# A minibinder against tRNA-specific adenosine deaminase

The target was tRNA-specific adenosine deaminase: MTSIKNNHEKWMKAAFREAEKAFEQDEVPIGAVVVKNGIIIGRGYNQCESLNDPTAHAEIIAITSAANTIKNWRLKDCQLYVTKEPCPMCAGALVNARINMVVFGMYDEKEGCCGSLYQLCRDNRFKHQLTVKGGIMEDPCTLIIHEFFKKQRKKD

The starting minibinder was: MLETAQVGDKHILVLLSEDFGVLLVFVYFENKGEFFYVIYDLKKPSERASRKIYRRMFEEVKEAAKKIKDAEKMERAVDELFRRIDAEQ

Predicted structure:
Amino acid sequence: MTSIKNNHEKWMKAAFREAEKAFEQDEVPIGAVVVKNGIIIGRGYNQCESLNDPTAHAEIIAITSAANTIKNWRLKDCQLYVTKEPCPMCAGALVNARINMVVFGMYDEKEGCCGSLYQLCRDNRFKHQLTVKGGIMEDPCTLIIHEFFKKQRKKD
Amino acid sequence: MLETAQVGDKHILVLLSEDFGVLLVFVYFENKGEFFYVIYDLKKPSERASRKIYRRMFEEVKEAAKKIKDAEKMERAVDELFRRIDAEQ
């Protein structure tokens, strides 16, 4: 008998710690980790503002970090944990990287492409499909995003 | 409202969402890679009461983190702190 729910929360909590780093840098607080064989091999948090890079999303940074760690752009048998549902760019990157599973916290009804607007990760027309699970640590992931944008509105 | 602190090997986040009426406490034990979070429903419509709970929880969780190294003991201490502080408001 095994519990899968607790394993996902372990890694999502690590992604949440990365999101907190983004919040501390006045970035949209999204964090991600890549896990292989029970070890975090890549980490990332949103850095679009600090790097002046529209592609510097938590997922992209974590994927690049993981690829460098294992010296392979194919992230076979890896799982990506991210605090917010991947956008179209990041969902495509997961497929391209051959990642086996994505787990996310908060759903993104506006731009989410892992089940909300589109489901790019399970589309049979692509060369690769992966397992998708949302809603892990959904409340903390939603709360930190909400507080960030509330903080930003007060600055305007 | 969100505040963080580093106490030894522990990273602490306390977040008050006035819009959702909840308090989040997140504690990460960096040396052990252990952590917990808890979300409290404040059931206090007053902003003054909610903000007092938020500020006191942040300070008292920091003080508890100086003394408690075990994650399970720390989680129980946070629950006890919340119950006491909430009851006082």
């Amino acid at each position: 008998m095994t519990s899968i729910k607790n394993n996902h929360e372990k890694w999502m909590k690590a992604a949440f710690r990365e999101a907190e780093k983004a919040f501390e840098q006045d970035e949209v607080p999204i964090g991600a980790v890549v896990v292989k064989n029970g070890i975090i091999i890549g980490r990332g948090y949103n850095q679009c503002e600090s790097l002046n890079d529209p592609t510097a999303h938590a997922e992209i940074i974590a994927i690049t970090s993981a690829a460098n760690t294992i010296k392979n752009w194919r992230l076979k048998d890896c799982q990506l944990y991210v605090t917010k549902e991947p956008c179209p760019m990041c969902a495509g990157a997961l497929v391209n990287a051959r990642i086996n599973m994505v787990v996310f916290g908060m759903y993104d009804e506006k731009e989410g492409c892992c089940g909300s607007l589109y489901q790019l990760c399970r589309d049979n027309r692509f060369k690769h499909q992966l397992t998708v699970k949302g809603g892990i640590m959904e409340d903390p992931c939603t709360l930190i995003i909400h507080e960030f944008f509330k903080k930003q509105r007060k600055k305007d | 409202m969100l505040e963080t602190a580093q106490v030894g090997d522990k990273h602490i986040l306390v977040l008050l969402s006035e819009d959702f009426g909840v308090l989040l406490v997140f504690v990460y034990f960096e040396n052990k890679g252990e952590f917990f979070y808890v979300i409290y429903d404040l059931k206090k419509p007053s902003e003054r009461a909610s903000r007092k709970i938020y500020r006191r929880m942040f300070e008292e969780v920091k003080e508890a983190a100086k003394k408690i190294k075990d994650a399970e003991k720390m989680e129980r201490a946070v629950d006890e702190l919340f119950r006491r502080i909430d009851a006082e408001q």

All structures and outcomes here are a model's predictions, plausible but untested by experiment.

## The binder's strands around target L143 and E147

The first mutant changed L to I at position 15 and S to R at position 17, both in the binder's second strand. L15 had rested against target L143 and E147, while S17 had only grazed those residues and target H146. Predicted affinity decreased sharply, and the starting design stayed as the baseline, the best design so far. The mutant could not be placed reliably on the target. A branched isoleucine or a long arginine may have fitted poorly against the target helix, but their effects could not be separated.

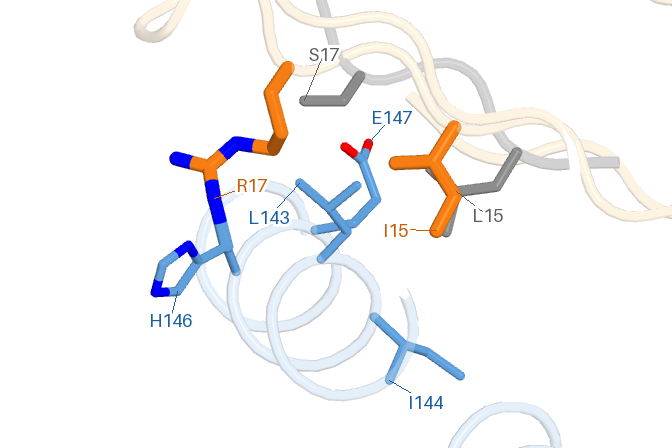
L to I at position 15 and S to R at position 17 beside target L143, I144, H146 and E147, with old side chains in gray, new ones in orange and target residues in blue. Only one of the repeated predictions is pictured each time, with dashes for its possible hydrogen bonds; the text counts only contacts that most of the models share.

Next came M to R at position 1 and I to V at position 39. Binder M1 had made a backbone hydrogen bond to target E147, and I39, in the fourth strand, had lain against target D139 and P140. The mutant scored below the baseline and was dropped. R1 kept the backbone bond, but V39 retained only a faint contact with target D139. Valine is one carbon smaller, so looser packing was a plausible cause.

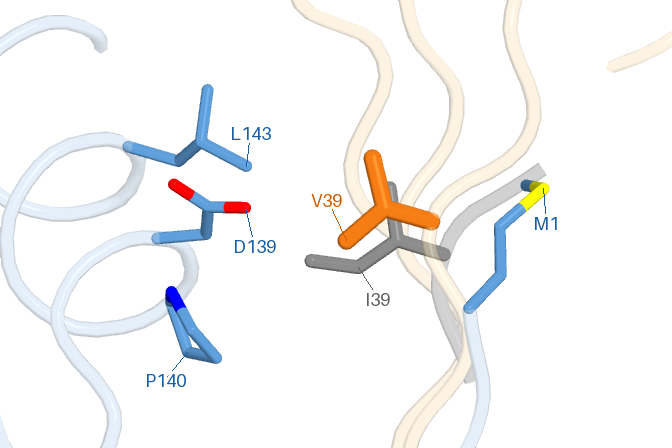
I to V at position 39, with target M1, D139, P140 and L143.

The second strand then received I to R at position 12 and L to F at position 16. I12 had made no lasting contact with the target, and L16 had just brushed target E147. The pair was predicted to diminish binding greatly and was discarded. No dependable bound structure emerged, and the sparse original contacts did not explain the loss. The substitutions may have disturbed the binder's own fold.

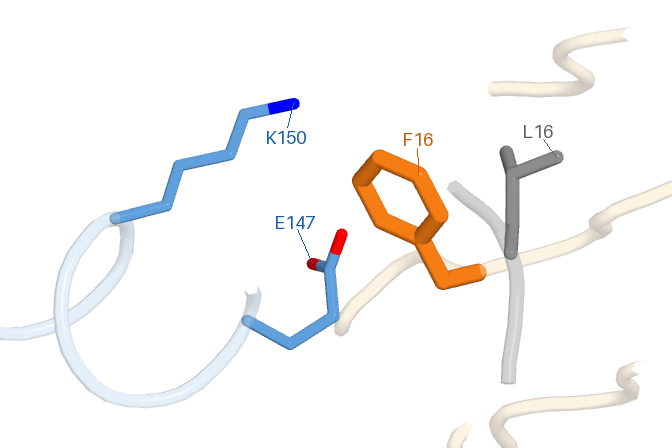
L to F at position 16, with target E147 and K150.

## The middle and edge of the sheet

A single substitution, Y to Q at position 28, replaced a third-strand ring that had leaned on target R17. Predicted binding was improved, and this mutant became the baseline. Q28 made only light contact with target K13, R17 and E20, while binder F26 gained packing against target M137. A slimmer, flexible polar side chain may have suited this charged patch and let the neighbouring ring settle.

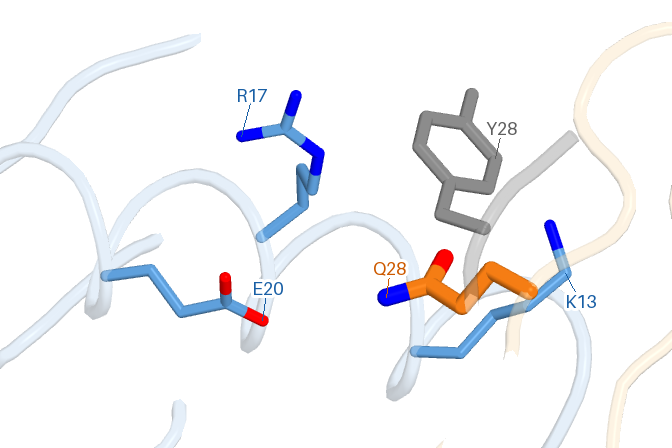
Y to Q at position 28, with target K13, R17 and E20.

In the new baseline, binder S17 formed a hydrogen bond to target E147. Changing S to T at position 17 gave a mutant that ranked far lower, so serine stayed. The model found no trustworthy arrangement of the two proteins. Threonine keeps the hydroxyl but adds a methyl group, which suggested that this site had little spare room, a reading also consistent with the earlier arginine mutant.

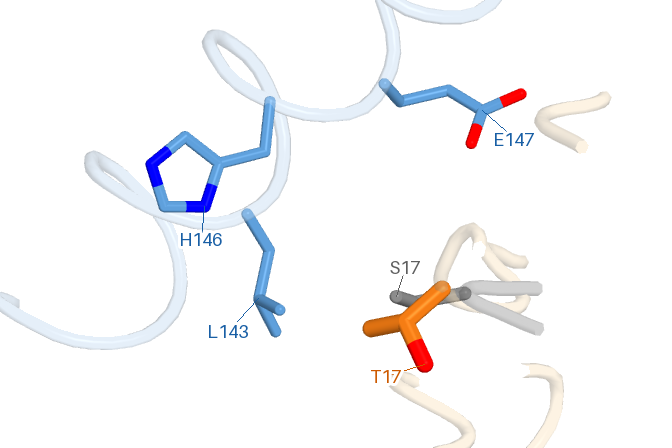
S to T at position 17, with target L143, H146 and E147.

Another mutant carried E to D at position 34, a fourth-strand site with no persistent target contact. It scored far below the baseline and was set aside. Its position on the target was uncertain, and the contacts offered no explanation for so large a response to a slightly shorter side chain.

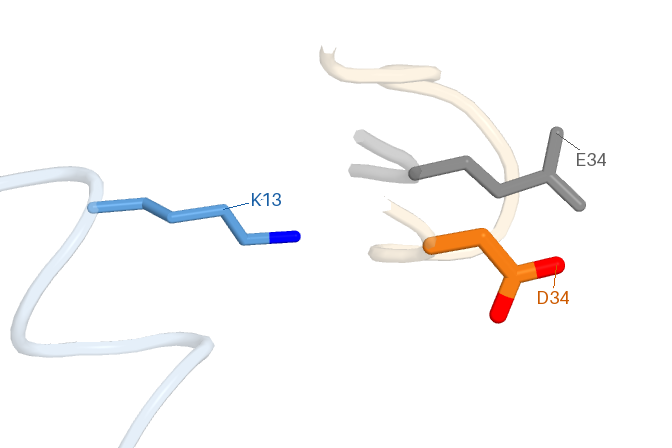
E to D at position 34, with target K13.

Three substitutions were then combined: G to D at position 33, P to L at position 45 and E to Y at position 75. G33, in the fourth strand, had skimmed target K13, whereas loop residue P45 and second-helix residue E75 had no regular partners on the target. Predicted affinity increased, and all three entered the baseline. D33 formed a salt bridge with target K10, Y75 lay against target M1, and L45 stayed out of contact. Binder Q28 also settled against target K13. Both the charge pairing and the new aromatic contact could have helped, though neither was tested alone.

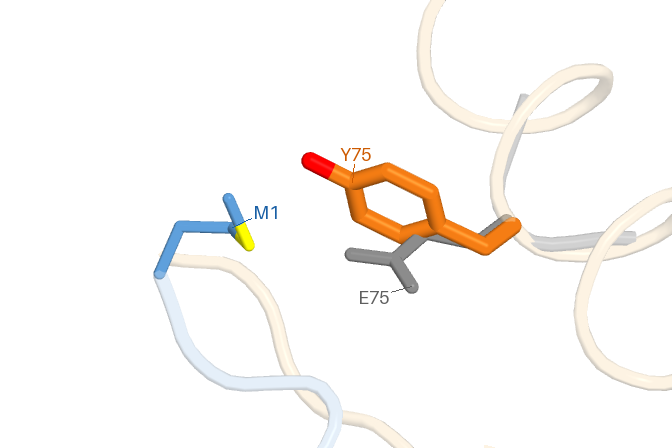
E to Y at position 75, with target M1.

## The face toward target K13, F16 and R17, and its scaffold

The next mutant joined H to R at position 11, L to Y at position 13 and F to I at position 36. In the second strand, H11 had hydrogen bonded to target R17 and E20, and L13 had contacted target F16 and E20. F36, in the fourth, had lightly touched target T2 and S3. Predicted binding was greatly reduced, and none of the three was kept. R11 made salt bridges with target E20 and E24 but also brought its positive charge close to target R17. Y13 added a hydrogen bond to target E20, I36 had no stable contact, and binder Y37 lost target M137. Charge repulsion or crowding may have outweighed the new polar bonds.

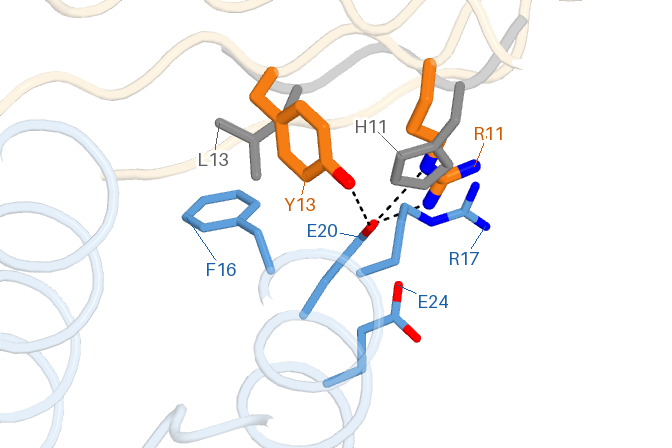
H to R at position 11 and L to Y at position 13, with target F16, R17, E20 and E24.

Q to T at position 28 was paired with F to I at position 35. Q28 had contacted target K13 and hydrogen bonded to target E20, and fourth-strand F35 had covered target E9 and K13. The mutant ranked about level with the baseline, which was retained. T28 rested on target R17, and I35 met target K13 through packing and a backbone hydrogen bond. Binder T4 and H11 gained hydrogen bonds to target E24, while H11 lost its bond to target R17 and binder L13 left target F16. The gains and losses apparently cancelled.

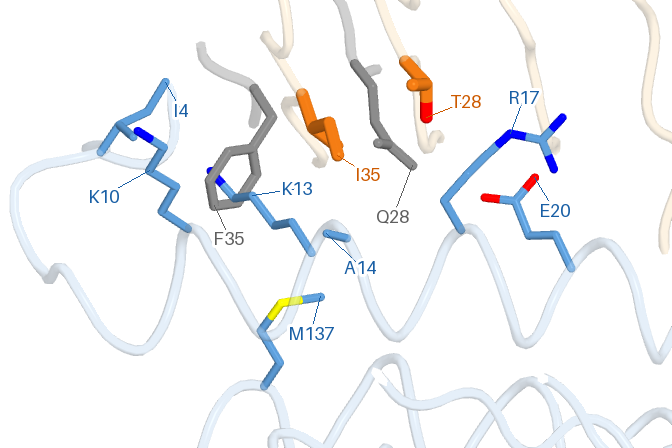
F to I at position 35 and Q to T at position 28, with target residues including K10, K13, R17 and E20.

F to V at position 26 came with E to Y at position 34. From the third strand, F26 had reached target K13, F16, M137 and P140, whereas E34 had only a glancing contact with target K5. Predicted affinity decreased, and the baseline stood. V26 scarcely reached target F16, although Y34 now lay against target K5 and binder F35 picked up target M137. Removing a ring from a largely nonpolar patch probably cost more than these additions returned.

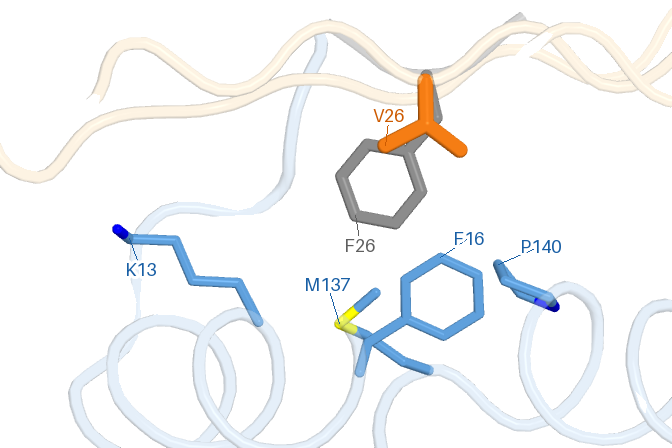
F to V at position 26, with target K13, F16, M137 and P140.

In the binder's second helix, I to V at position 85 trimmed a residue that had no sustained contact with the target. Predicted binding was essentially unchanged, and isoleucine was kept. V85 also stayed clear of the interface, which likely explained the neutral result, although binder F35 gained a contact with target M137.

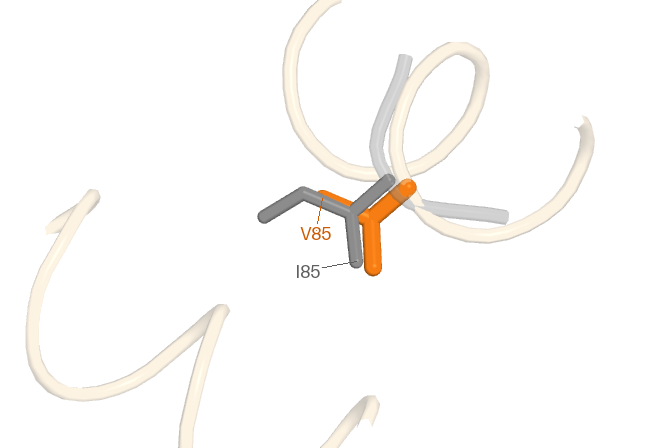
I to V at position 85, with no target residue near enough to be drawn.

K to A at position 10 was then tried together with E to D at position 34. Binder K10, in the second strand, had no consistent target partner, and E34 had brushed target K5. This pair was predicted to boost binding, and both were carried forward. Neither new residue engaged the target steadily, but other contacts shifted. Binder F26 and Q28 gained packing and a hydrogen bond, respectively, with target R17, and binder D33 added a salt bridge to target K13. Meanwhile F26 left target M137, and binder H11 lost its bond to target R17.

Removing a lysine may have eased the approach to a target helix rich in positive charges. However, D34 alone had scored far below an earlier baseline, so its effect seemed to depend on the surrounding sequence, and neither substitution could take sole credit.

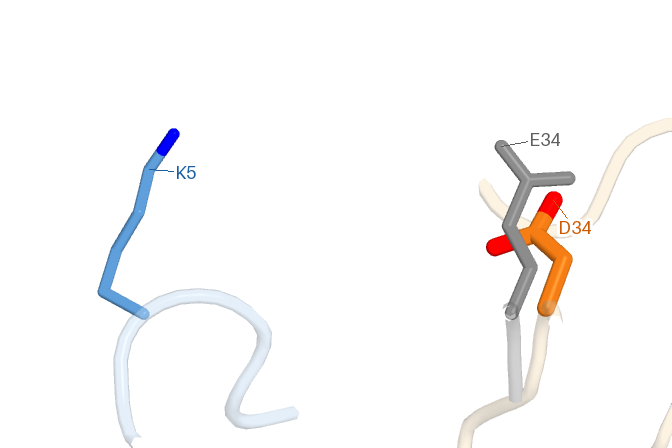
E to D at position 34, with target K5.

## The loop at target H146 and K150, and the strands beyond it

One mutant combined D to W at position 19, F to W at position 26 and Q to Y at position 28. Loop residue D19 had made a hydrogen bond to target H146 and a salt bridge with target K150. F26 had lain across target K13, F16 and R17, and Q28 had engaged target K13 and R17. The mutant ranked lower and was not adopted. W19 kept only a slight contact with target K150, W26 touched target K13, F16 and M137, and Y28 leaned on target K13 and R17 without the hydrogen bond. Binder D33 also lost its salt bridge to target K10. The larger rings seemed a poor exchange for specific polar interactions.

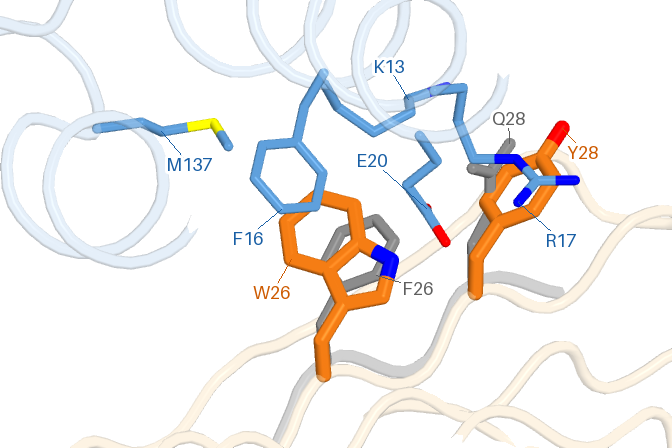
F to W at position 26 and Q to Y at position 28, with target K13, F16, R17, E20 and M137.

I to T at position 39 put a small polar residue where isoleucine had sat against target D139. The mutant scored about the same as the baseline and did not replace it. T39 hardly reached target D139, and a few contacts elsewhere lapsed, including that of binder V22 with target L143, while binder H11 regained its bond to target R17. Close packing at position 39 appeared dispensable in this baseline, so the earlier loss with valine may have depended on its sequence context or on the accompanying arginine.

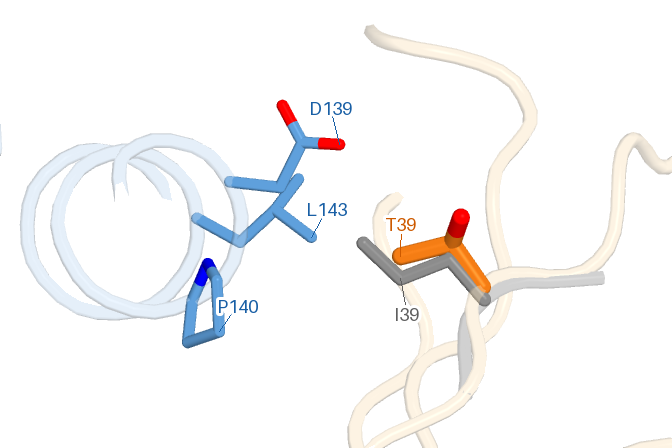
I to T at position 39, with target D139, P140 and L143.

The following mutant changed D to T at position 19, F to E at position 35 and Y to T at position 37. D19 had held target H146 and K150, and F35 had covered target E9 and K13. Y37 had rested on target M137 and P140 while sharing a backbone-to-backbone hydrogen bond with target T2. Predicted affinity decreased steeply, and the baseline was kept. T19 was left with a marginal contact to target K150, E35 still touched target K13, and T37 only skimmed target K13 and M137. Losing the loop's polar bonds along with two aromatic surfaces probably weakened separate parts of the interface at once.

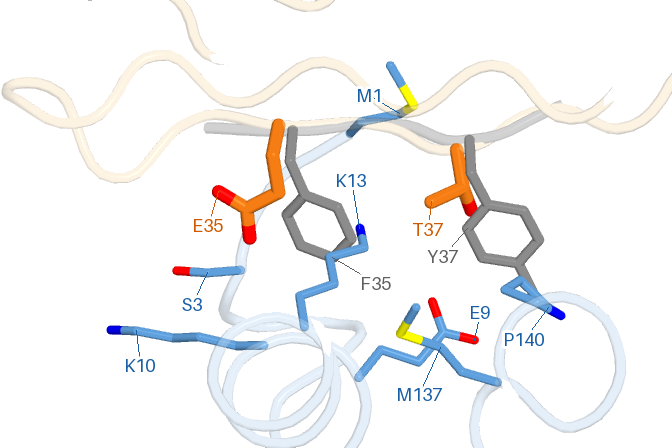
F to E at position 35 and Y to T at position 37, with target residues including E9, K13, M137 and P140.

D to T at position 19 was also made alone, removing the carboxylate that had paired with target H146 and K150. Predicted binding was reduced, and aspartate stayed. T19 again only grazed target K150, and binder F26 shifted from target K13 and R17 toward M137 and P140. A neutral threonine cannot form the salt bridge, which supported a role for negative charge here. The larger drop in the preceding mutant suggested an additional cost at position 35, 37 or both.

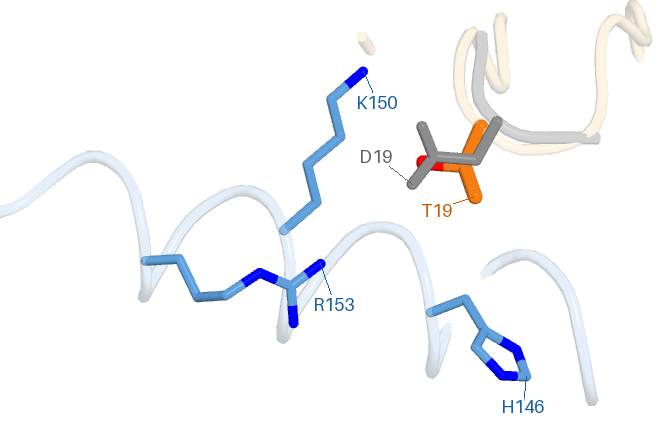
D to T at position 19, with target H146, K150 and R153.

## The rim: the binder's first helix and N terminus

E to R at position 47 and K to R at position 52 altered first-helix residues that had no steady hold on the target. Predicted affinity remained much the same, and neither was carried forward. The arginines found no lasting target partners either, so the added positive charge was probably too distant to matter.

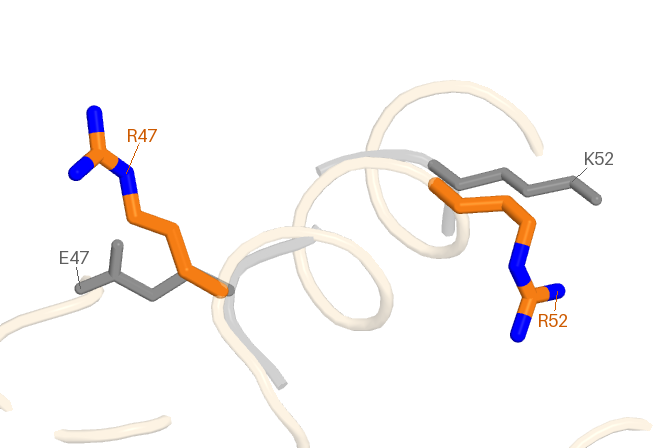
E to R at position 47 and K to R at position 52, with no target residue within drawing range.

M to D at position 1 changed the residue whose backbone had hydrogen bonded to target E147. The mutant ranked alongside the baseline, and methionine was retained. D1 preserved the bond but placed a negative charge near target E147, and binder Y75 lost its contact with target T2. Methionine, arginine and aspartate all made this backbone bond, which suggested that it depended little on the side chain.

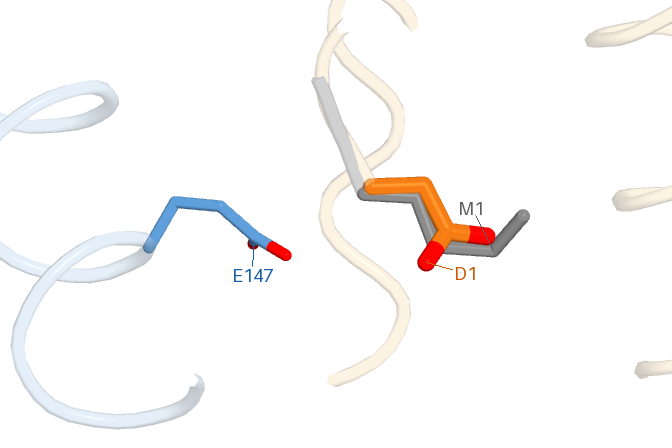
M to D at position 1, with target E147.

## The whole interface

The best design overall was: MLETAQVGDAHILVLLSEDFGVLLVFVQFENKDDFFYVIYDLKKLSERASRKIYRRMFEEVKEAAKKIKDAEKMYRAVDELFRRIDAEQ

It carried Y to Q at position 28, G to D at position 33, P to L at position 45, E to Y at position 75, K to A at position 10 and E to D at position 34. It ranked far higher than the starting design, and its interface was modelled with confidence.

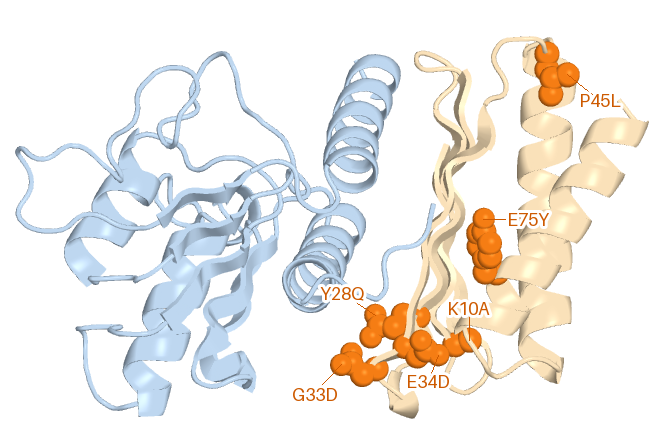
The final complex, with the target in pale blue, the binder in pale orange and side chains that differ from the start as orange spheres.

The predictions favored a sheet with a nonpolar centre and polar residues matched to the charges around it. Binder L2, L15, F20, V22 and L24 together covered target F23, P140, L143 and I144, while binder L13 met target F16. Aromatic residues at positions 26, 35 and 37 covered the region around target K13, F16 and M137, although they were changed only in combinations, and one mutant with isoleucine at 35 held level.

Among polar residues, single substitutions supported serine at 17, aspartate at 19 facing target H146 and K150, and glutamine over tyrosine at 28. Aspartate at 33 complemented target K10 and K13, though its contribution was never isolated. Position 39 tolerated threonine, and position 1 tolerated aspartate.

The predictions argued against enlarging position 17 or removing the acid at 19. Less certainly, they disfavored shrinking the rings at 26 and 37 or placing an arginine at 11 beside target R17.